# Side-chain swaps in a nanobody against the CRAL-TRIO domain of mouse SEC14-like protein 4

Target domain: APEVIQLYDSGGLSGYDYEGCPVWFDIIGTMDPKGLFMSASKQDMIRKRIKVCEMLLHECELQSQKLGRKIERMVMVFDMEGLSLRHLWKPAVEVYQQFFAILEANYPETVKNLIIIRAPKLFPVAFNLVKSFMGEETQKKIVILGGNWKQELVKFVSPDQLPVEFGGTMTDPD

Starting nanobody: EVQLVESGGGVVQPGGSLRLSCAASGFTFSRYFSYWYRQAAGIERELIASIDPDGETFYVDSVKGRFTISRDNSENTMYLQMNSLRAEDTGLYYCTAGRIYFEGGEPELVDYWGQGTLVTVSS

Backbone model:
């Protein structure tokens, strides 16, 4: 099955944090919710996001084998640059609401850090629309970085595990 | 008709405290998402704290534990208590408020901005 990231998704696996946990980047500004709904159902989008979670948990298993210790959690980085009213279209919000409900019911304790960078004025509004679908423990994992986010992000993820665009040293292999 | 007026900025030494106020007229703060932004010289404005209509708060990590946002609904005023100030906290601090509503699934935004109040942290 295709990666949700590769079709119309806004993210990808970047590398690993200082403890070896997988680091996922999600770049919200590249997503066009109405355009995605022209090619996929709400349930298709939810299924694709769940498959990303399962892929990341499998990556945790591979890291556990490589490092000889348990790696069970992931770091998620959400780049909110370009978040606009188009992303708050009700069907799009409902996809995220249902995803978090499923995540909390079926994949508890999988988030190590949920890092928000470049949060615009709409971010607290967007978060308010999905917050009640997140567990209290997941909400405590949220870290919102301010204008110095490149400097702060390297405290969570080594520069060699971050793309140059996000303050690291990784260059696009192509 | 709608105004947000910040006050309480000034010069303070590192480690000091300031309390910023934002008085609103022409609308009711308690129905809005309310925010403090800051802008250091040569840098884009950044969100530093918010309080939603339910009273729940967000802080960027660099101010968490040092800054407290609050709202007094009876005075239609929002505050930012800033403790343990550092040189990097220097900047122009803006009060802003926004409200979103939906018409047939389509979102609409109403927002307001103040003029800003200057905070200088210097030895």
């Amino acid at each position: 099955a295709p990666e949700v990231i590769q079709l119309y998704d806004s993210g990808g696996l970047s590398g690993y944090d200082y403890e070896g946990c997988p680091v996922w980047f999600d770049i919200i500004g590249t997503m066009d919710p109405k355009g995605l709904f022209m090619s996929a159902s709400k349930q298709d989008m939810i299924r694709k996001r769940i498959k990303v979670c399962e892929m990341l948990l499998h990556e945790c298993e591979l890291q556990s084998q490589k490092l000889g210790r348990k790696i069970e959690r992931m770091v998620m980085v959400f780049d909110m640059e370009g978040l606009s009213l188009r992303h708050l279209w009700k069907p799009a919000v409902e996809v995220y609401q249902q995803f978090f409900a499923i995540l909390e019911a079926n994949y508890p304790e999988t988030v190590k850090n949920l890092i928000i960078i470049r949060a615009p004025k709409l971010f607290p509004v967007a978060f308010n629309l999905v917050k009640s679908f997140m567990g209290e423990e997941t909400q405590k994992k949220i870290v919102i970085l301010g204008g110095n986010w490149k400097q702060e992000l390297v405290k969570f993820v080594s520069p060699d595990q971050l793309p140059v665009e996000f303050g690291g040293t990784m260059t696009d292999p192509d | 008709e709608v105004q947000l007026v910040e006050s309480g900025g000034g010069v303070v030494q590192p480690g000091g405290s300031l309390r910023l106020s934002c008085a609103a007229s022409g609308f009711t703060f308690s129905r809005y998402f309310s925010y403090w932004y800051r802008q250091a010289a040569g840098i884009e404005r950044e969100l530093i704290a918010s309080i939603d209509p339910d009273g729940e708060t967000f802080y960027v990590d660099s101010v968490k534990g040092r800054f407290t946002i609050s709202r007094d609904n009876s005075e239609n005023t929002m505050y930012l208590q800033m403790n343990s100030l550092r040189a990097e906290d220097t900047g122009l601090y803006y009060c802003t408020a926004g409200r979103i509503y939906f018409e047939g699934g389509e979102p609409e935004l109403v927002d307001y901005w103040g003029q800003g109040t200057l905070v200088t942290v210097s030895s």

The site on SEC14-like protein 4 centres on target residues Lys121 to Lys131, where Pro124, Val125 and Phe127 offer a nonpolar surface beside Asn128. The nanobody's CDR1 and CDR2 cover this stretch, and several binder residues converge on target Lys121. CDR3 extends to target Leu85, Leu88 and Lys90, while the framework meets the target strand around Ile144.

All structures and outcomes are computed rather than measured, coming from modelled complexes and an assessment of their interfaces. Numbering is sequential along each chain and follows no antibody scheme. Each mutant is built on and compared with the template, the best design so far, and its swaps are carried forward only where stated.

## Gly98 to Leu

Swapping Gly98 to Leu in CDR3 gives a better predicted binder, which becomes the template. Glycine only grazes target Lys121, whereas leucine rests against it, probably giving the lysine's long hydrocarbon stem a nonpolar neighbour. Binder Trp113 also reaches this lysine, while binder Leu47 leaves target Pro124.

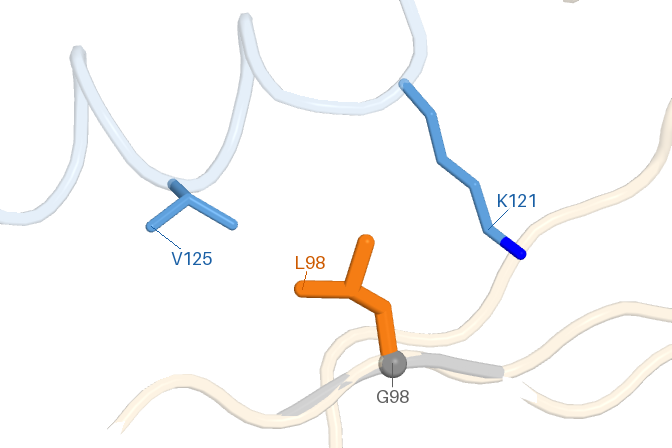
Gly98 to Leu, with the old residue in gray, the new in orange, and target Lys121 and Val125 in blue. Dashes in these pictures mark polar contacts in a single prediction; the description keeps to bonds found in a majority of the models.

## Gly105 to Asp

With Gly105 to Asp in CDR3, the mutant is a comparable predicted binder. The backbone hydrogen bond to target Lys90 persists, and the new side chain lies against that lysine and target Pro91. Binder Asp61 loses contact with target Val143, and no net benefit emerges.

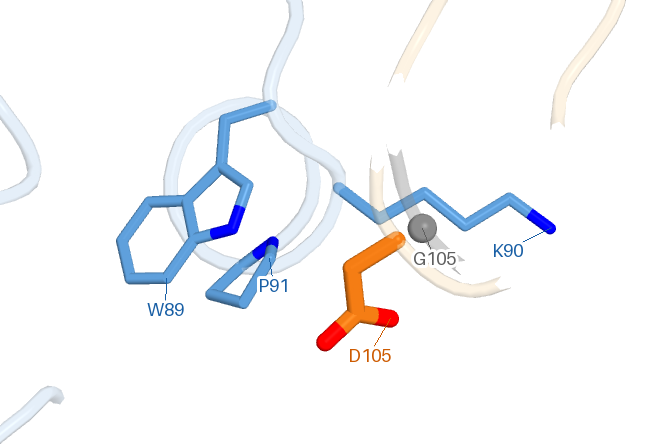
Gly105 to Asp beside target Trp89, Lys90 and Pro91.

## Phe102 to Asp

Phe102 to Asp in CDR3 makes neither a better nor a poorer predicted binder. In the template the ring only brushes target Leu88, and aspartate finds no lasting partner, so there is probably little to lose.

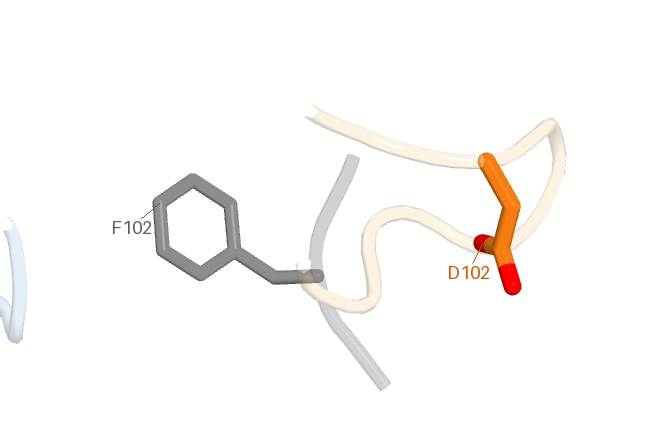
Phe102 to Asp, with the old binder overlaid on the new pose and no target residue near enough to draw.

## Phe58 to Trp and Pro107 to Tyr

Combining Phe58 to Trp in CDR2 with Pro107 to Tyr in CDR3 yields a similar predicted binder. Tryptophan keeps target Pro124 and Ile144 but trades Phe127 for Phe123, while tyrosine keeps target Leu85 and loses Leu88. The larger rings seem to redistribute contacts, and some polar links disappear, including the salt bridge from binder Glu106 to target Lys34.

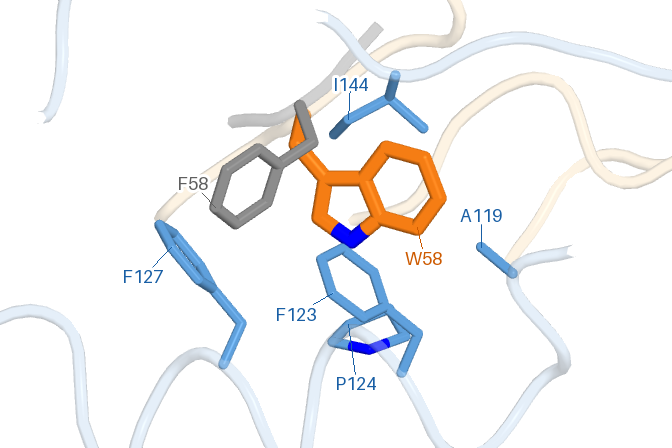
Phe58 to Trp among target Phe123, Pro124, Phe127 and Ile144.

## Phe102 to Tyr and Asp111 to Ser

The CDR3 swaps Phe102 to Tyr and Asp111 to Ser leave an equivalent predicted binder. Tyrosine gains a hydrogen bond to the backbone of target Leu88 and leans on target Lys90. Serine replaces a salt bridge to target Lys121 with a hydrogen bond, and binder Trp113 leaves that lysine. A gain and a loss may be cancelling.

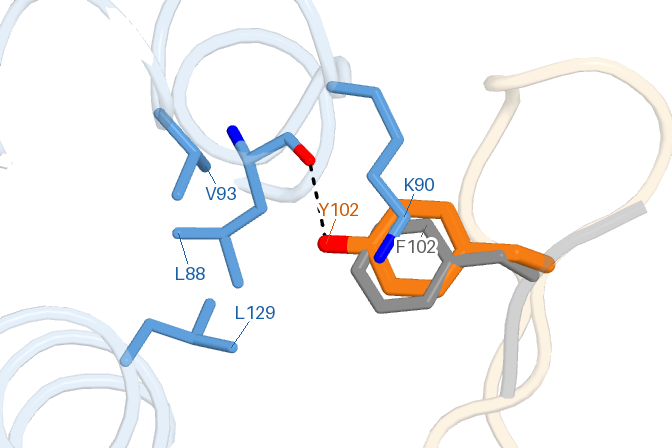
Phe102 to Tyr with target Leu88, Lys90, Val93 and Leu129.

## Thr96 to Glu and Glu108 to Met

Thr96 to Glu with Glu108 to Met, both in CDR3, produces a poorer predicted binder. Threonine both touches and hydrogen-bonds to target Lys121. Glutamate forms a salt bridge instead, but the lysine loses its backbone hydrogen bond with binder Tyr37 and its contact with binder Trp113, suggesting a disturbed fit. Methionine lacks even the faint contact of Glu108 with target Leu85, and either swap could be responsible.

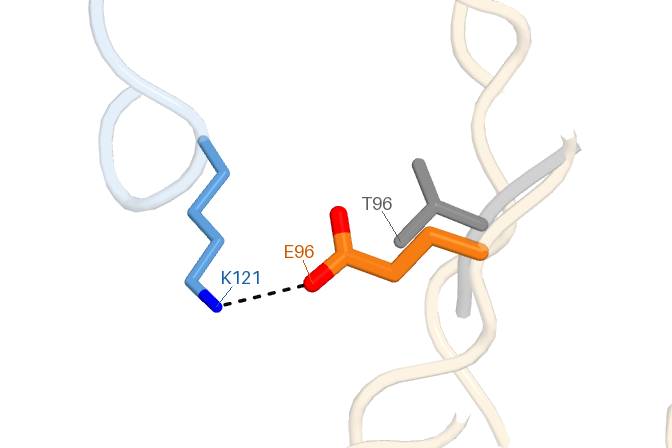
Thr96 to Glu next to target Lys121.

## Asp54 to Tyr and Gly105 to Tyr

The mutant carrying Asp54 to Tyr in CDR2 and Gly105 to Tyr is a poorer predicted binder. Position 54 gives up a salt bridge with target Lys131 for a glancing contact with target Asn128. Tyr105 keeps the backbone hydrogen bond and adds contacts with target Lys90 and Pro91. The lost charge pair or the added bulk may matter, but the two swaps are not separated.

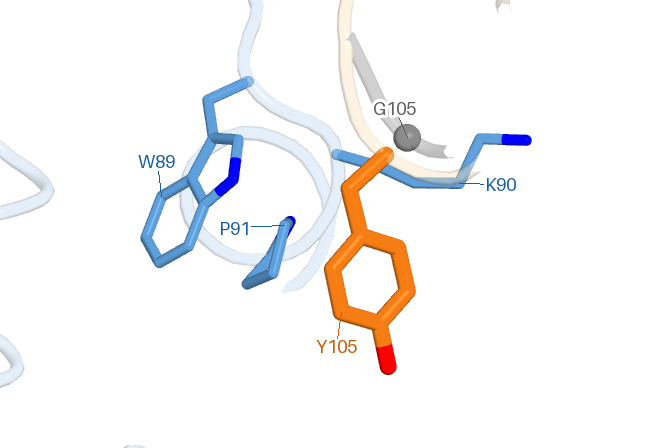
Gly105 to Tyr beside target Trp89, Lys90 and Pro91.

## Asp54 to Asn and Ala97 to Leu

Asp54 to Asn together with Ala97 to Leu in CDR3 gives a predicted binder on a par with the template. Leucine, like alanine, scarcely reaches target Lys121. Binder positions 54 and 52 both lose salt bridges to target Lys131, which suggests that a lost bridge alone does not explain the preceding mutant.

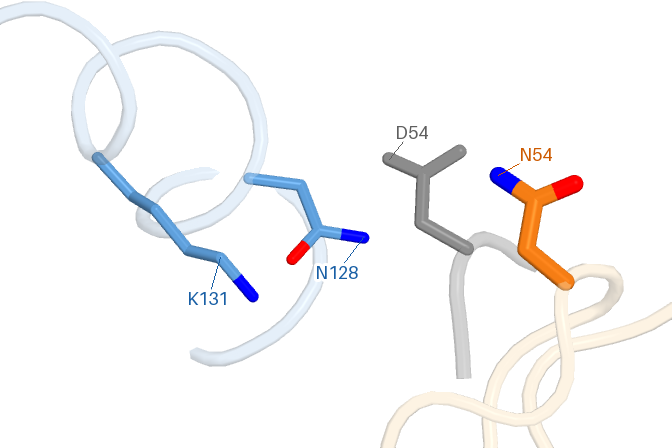
Asp54 to Asn near target Asn128 and Lys131.

## Phe33 to Tyr and Phe58 to Leu

Phe33 to Tyr in CDR1 and Phe58 to Leu make a far better predicted binder, and both enter the template. Tyr33 retains the ring's contacts with target Pro124, Val125 and Asn128 and adds a hydrogen bond to the asparagine. Leu58 keeps target Pro124, Phe127 and Ile144 while also reaching Phe123.

The branched leucine thus touches both target phenylalanines, which neither aromatic residue at position 58 does. Better nonpolar fit and the new hydrogen bond may each contribute, though their shares are unknown.

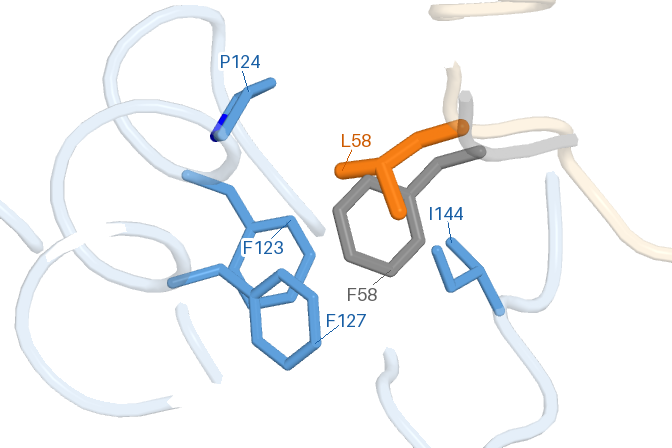
Phe58 to Leu among target Phe123, Pro124, Phe127 and Ile144.

## Phe102 to Tyr and Gly105 to Asp

Pairing Phe102 to Tyr with Gly105 to Asp gives a slightly better predicted binder, the next template. Neither old residue holds a stable contact in the preceding template. Tyr102 now hydrogen-bonds to the backbone of target Leu88 and meets target Lys90, while Asp105 makes a backbone hydrogen bond with that lysine and lies against it and target Pro91. Both swaps appear earlier in mutants showing no gain, so the benefit may depend on their pairing or on the changed template.

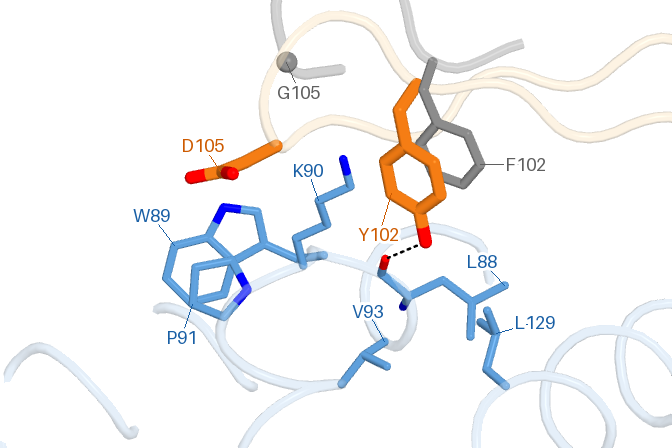
Phe102 to Tyr and Gly105 to Asp around target Leu88, Trp89, Lys90 and Pro91.

## Ala97 to Trp and Pro107 to Trp

A poorer predicted binder results from Ala97 to Trp with Pro107 to Trp. Trp97 hydrogen-bonds to target Lys121, but only through its own backbone. Proline sits against target Leu85 and Leu88, whereas Trp107 merely skims Leu85. Binder Leu58 also loses target Phe127, so the bulky pair may shift the wider interface.

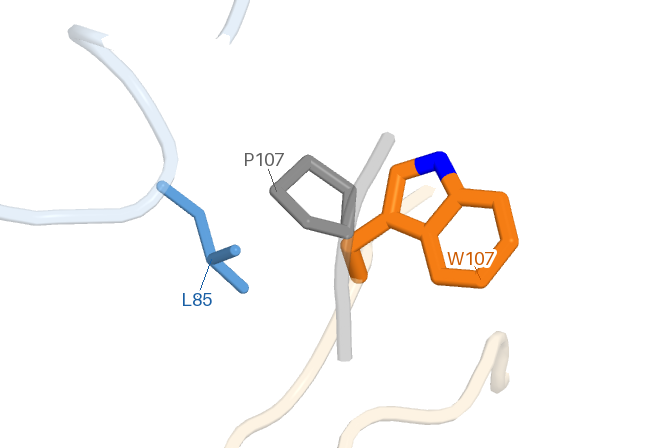
Pro107 to Trp near target Leu85, with the old binder overlaid on the new pose.

## Glu56 to Asp and Asp105 to Trp

After Glu56 to Asp in CDR2 and Asp105 to Trp, the nanobody is about as good a predicted binder as before. Asp56 turns a marginal contact with target Lys131 into a salt bridge, and Trp105 adds target Trp89 to the existing contacts. Binder Leu98 loses target Leu122, but the contacts do not clearly explain the absence of a gain.

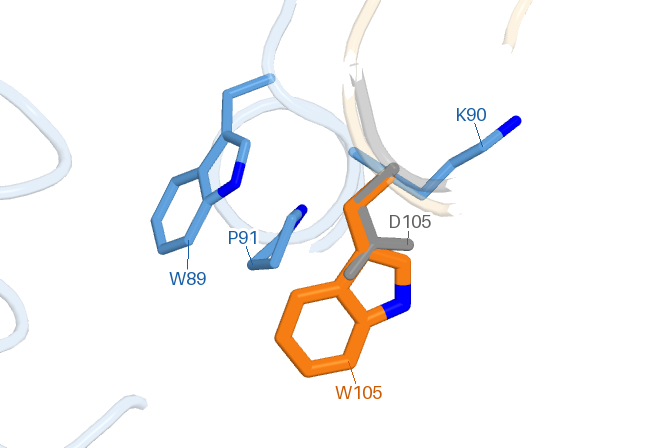
Asp105 to Trp beside target Trp89, Lys90 and Pro91.

## Glu56 to Lys and Asp111 to Lys

Glu56 to Lys and Asp111 to Lys together make a far poorer predicted binder. Lys56 places a positive charge near target Lys131, and Lys111 replaces the salt bridge to target Lys121 with another like-charge pairing. Binder Tyr37 also loses its hold on target Lys121. Repulsion is the likely cause, although neither reversal is tested alone.

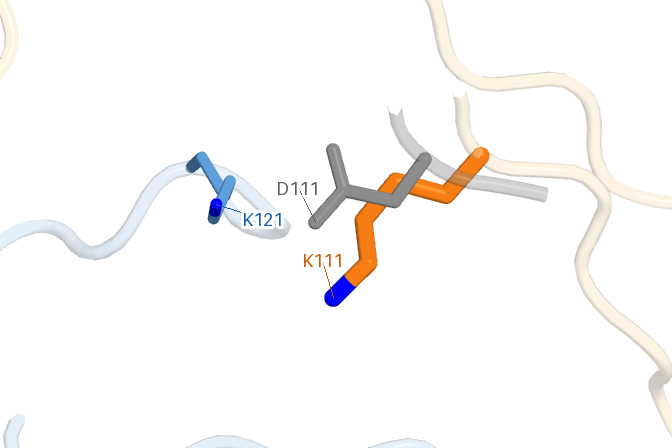
Asp111 to Lys next to target Lys121.

## Tyr35 to Glu and Tyr102 to Trp

With Tyr35 to Glu in CDR1 and Tyr102 to Trp, the mutant is a comparable predicted binder. Glutamate still touches target Lys121 but loses the hydrogen bond to its backbone and the contact with target Pro124. Tryptophan, also a hydrogen-bond donor, preserves the bond to target Leu88 and adds target Leu129. This and new framework contacts may offset the losses.

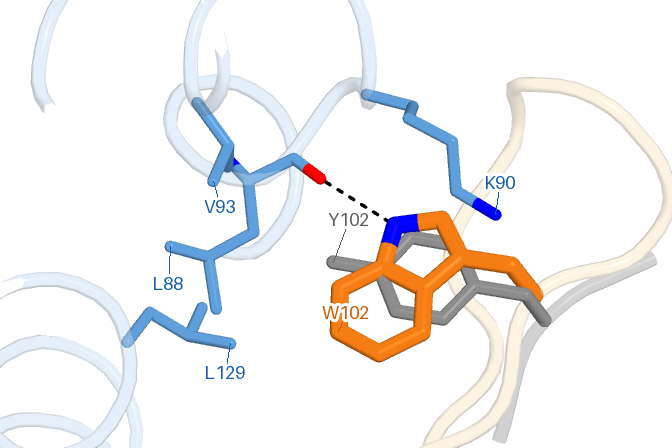
Tyr102 to Trp with target Leu88, Lys90, Val93 and Leu129.

## Asp105 to Trp and Pro107 to Val

Combining Asp105 to Trp with Pro107 to Val yields a poorer predicted binder. Tryptophan again adds target Trp89, and valine keeps proline's contacts with target Leu85 and Leu88, though binder Trp113 leaves target Lys121. The local contacts do not explain the decline. One possibility is that proline's rigid ring helps shape CDR3.

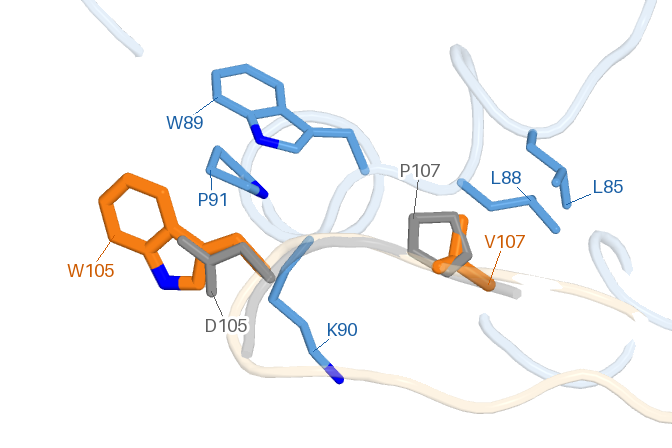
Asp105 to Trp and Pro107 to Val with target Leu85, Leu88, Trp89, Lys90 and Pro91.

## Glu108 to Tyr

On its own, Glu108 to Tyr makes a poorer predicted binder. Both side chains only graze target Leu85, so the effect is probably indirect. Binder Glu46 loses its hydrogen bond to the backbone of target Gly147, and binder Ser50 and Leu58 part from target Pro124 and Phe127, respectively.

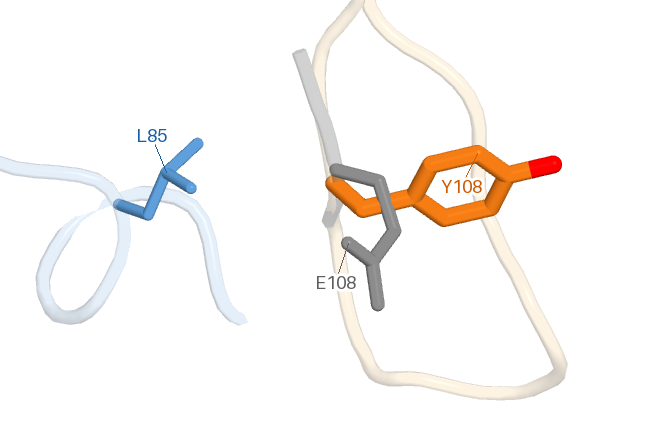
Glu108 to Tyr near target Leu85.

## Leu58 to Phe and Tyr102 to Trp

The mutant with Leu58 to Phe and Tyr102 to Trp is a poorer predicted binder. Restoring phenylalanine loses target Phe123, and binder Tyr37 and Glu46 lose hydrogen bonds to the target backbone. Trp102 makes the same contacts as in the earlier mutant that tolerates it, which points to position 58 without isolating it.

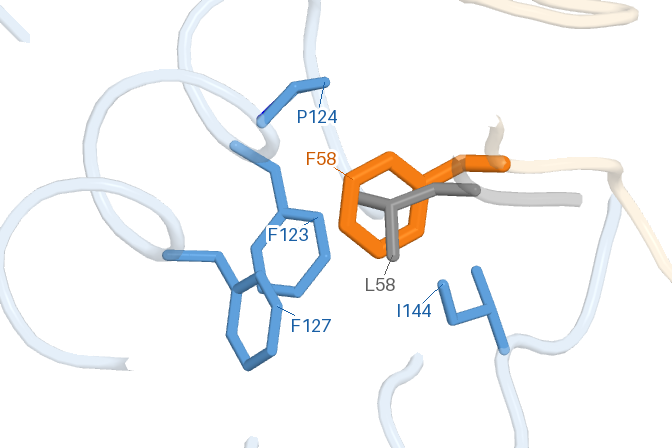
Leu58 to Phe among target Phe123, Pro124, Phe127 and Ile144.

## Ala97 to Tyr and Asp105 to Trp

Ala97 to Tyr with Asp105 to Trp leaves a similar predicted binder. Tyr97 gains a hydrogen bond from its backbone to target Lys121, and Trp105 adds target Trp89, while binder Asp111 sits less snugly against Lys121. Since both positions accept large rings here, the earlier declines involving Pro107 may owe more to the residues replacing that proline.

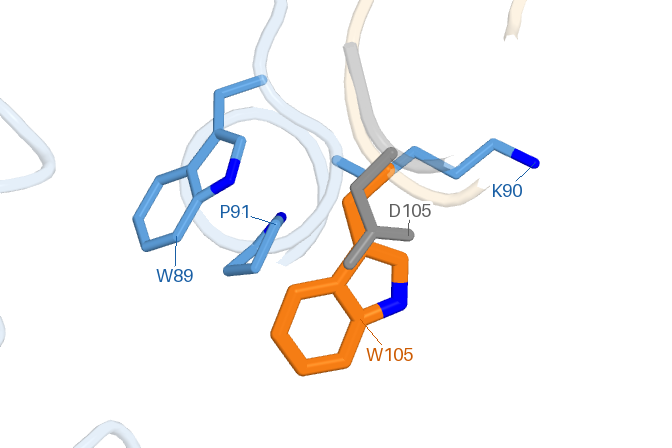
Asp105 to Trp with target Trp89, Lys90 and Pro91.

## Asp52 to Asn and Leu109 to Glu

Asp52 to Asn in CDR2 and Leu109 to Glu in CDR3 give a slightly better predicted binder, and both are kept. Position 52 exchanges a salt bridge with target Lys131 for a hydrogen bond to target Asn128, and binder Glu56 takes over the lysine. Glu109 touches target Leu85 as leucine does. Giving both polar target residues a partner may help, but neither swap can be credited alone.

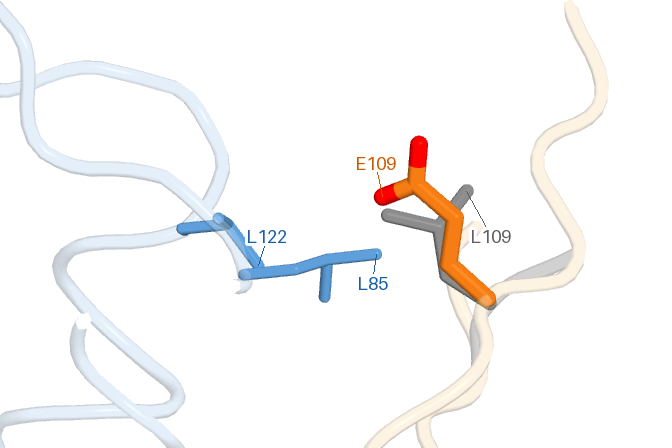
Leu109 to Glu near target Leu85 and Leu122.

## The resulting design and what the predictions favor

This last template is the best design overall and a far better predicted binder than the starting nanobody. Its new residues are Tyr33, Asn52, Leu58, Leu98, Tyr102, Asp105 and Glu109.

Final nanobody: EVQLVESGGGVVQPGGSLRLSCAASGFTFSRYYSYWYRQAAGIERELIASINPDGETLYVDSVKGRFTISRDNSENTMYLQMNSLRAEDTGLYYCTALRIYYEGDEPEEVDYWGQGTLVTVSS

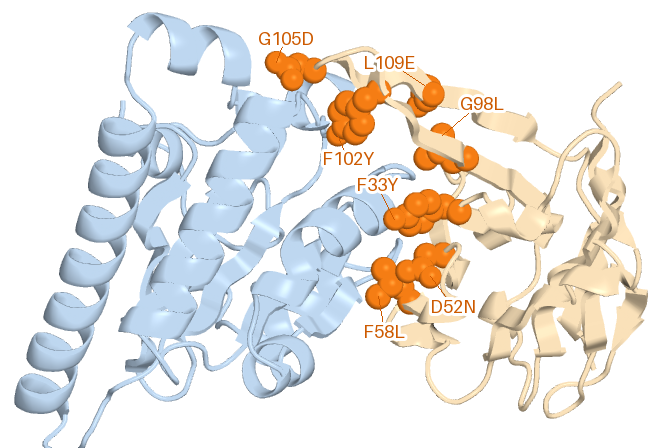
The final complex, with the target in pale blue, the binder in pale orange and side chains that differ from the start as orange spheres.

The predictions favor surrounding target Lys121 with mixed chemistry: nonpolar contact from binder Leu98 and Trp113, hydrogen bonds from Tyr35, Tyr37 and Thr96, and a negative charge from Asp111. Around target Pro124, they favor a branched aliphatic side chain at binder position 58 together with a hydrogen-bonding ring at 33, the pair behind the largest predicted gain. Binder Asn52 and Glu56 supply polar partners for target Asn128 and Lys131.

Toward target Leu85 to Pro91, the favored CDR3 has an aromatic hydrogen-bond donor at 102 and proline at 107. Binder position 105 bonds through its backbone, and enlarging its aspartate brings no predicted gain.

The predictions argue most strongly against placing positive charges at binder positions 56 and 111 together, opposite target lysines. They also disfavor replacing Glu108, despite its slight contact, and, on evidence from paired swaps only, glutamate at 96, tyrosine at 54, and tryptophan or valine at 107. Overall, they favor side chains that match the target's shape and charge over those that simply add bulk.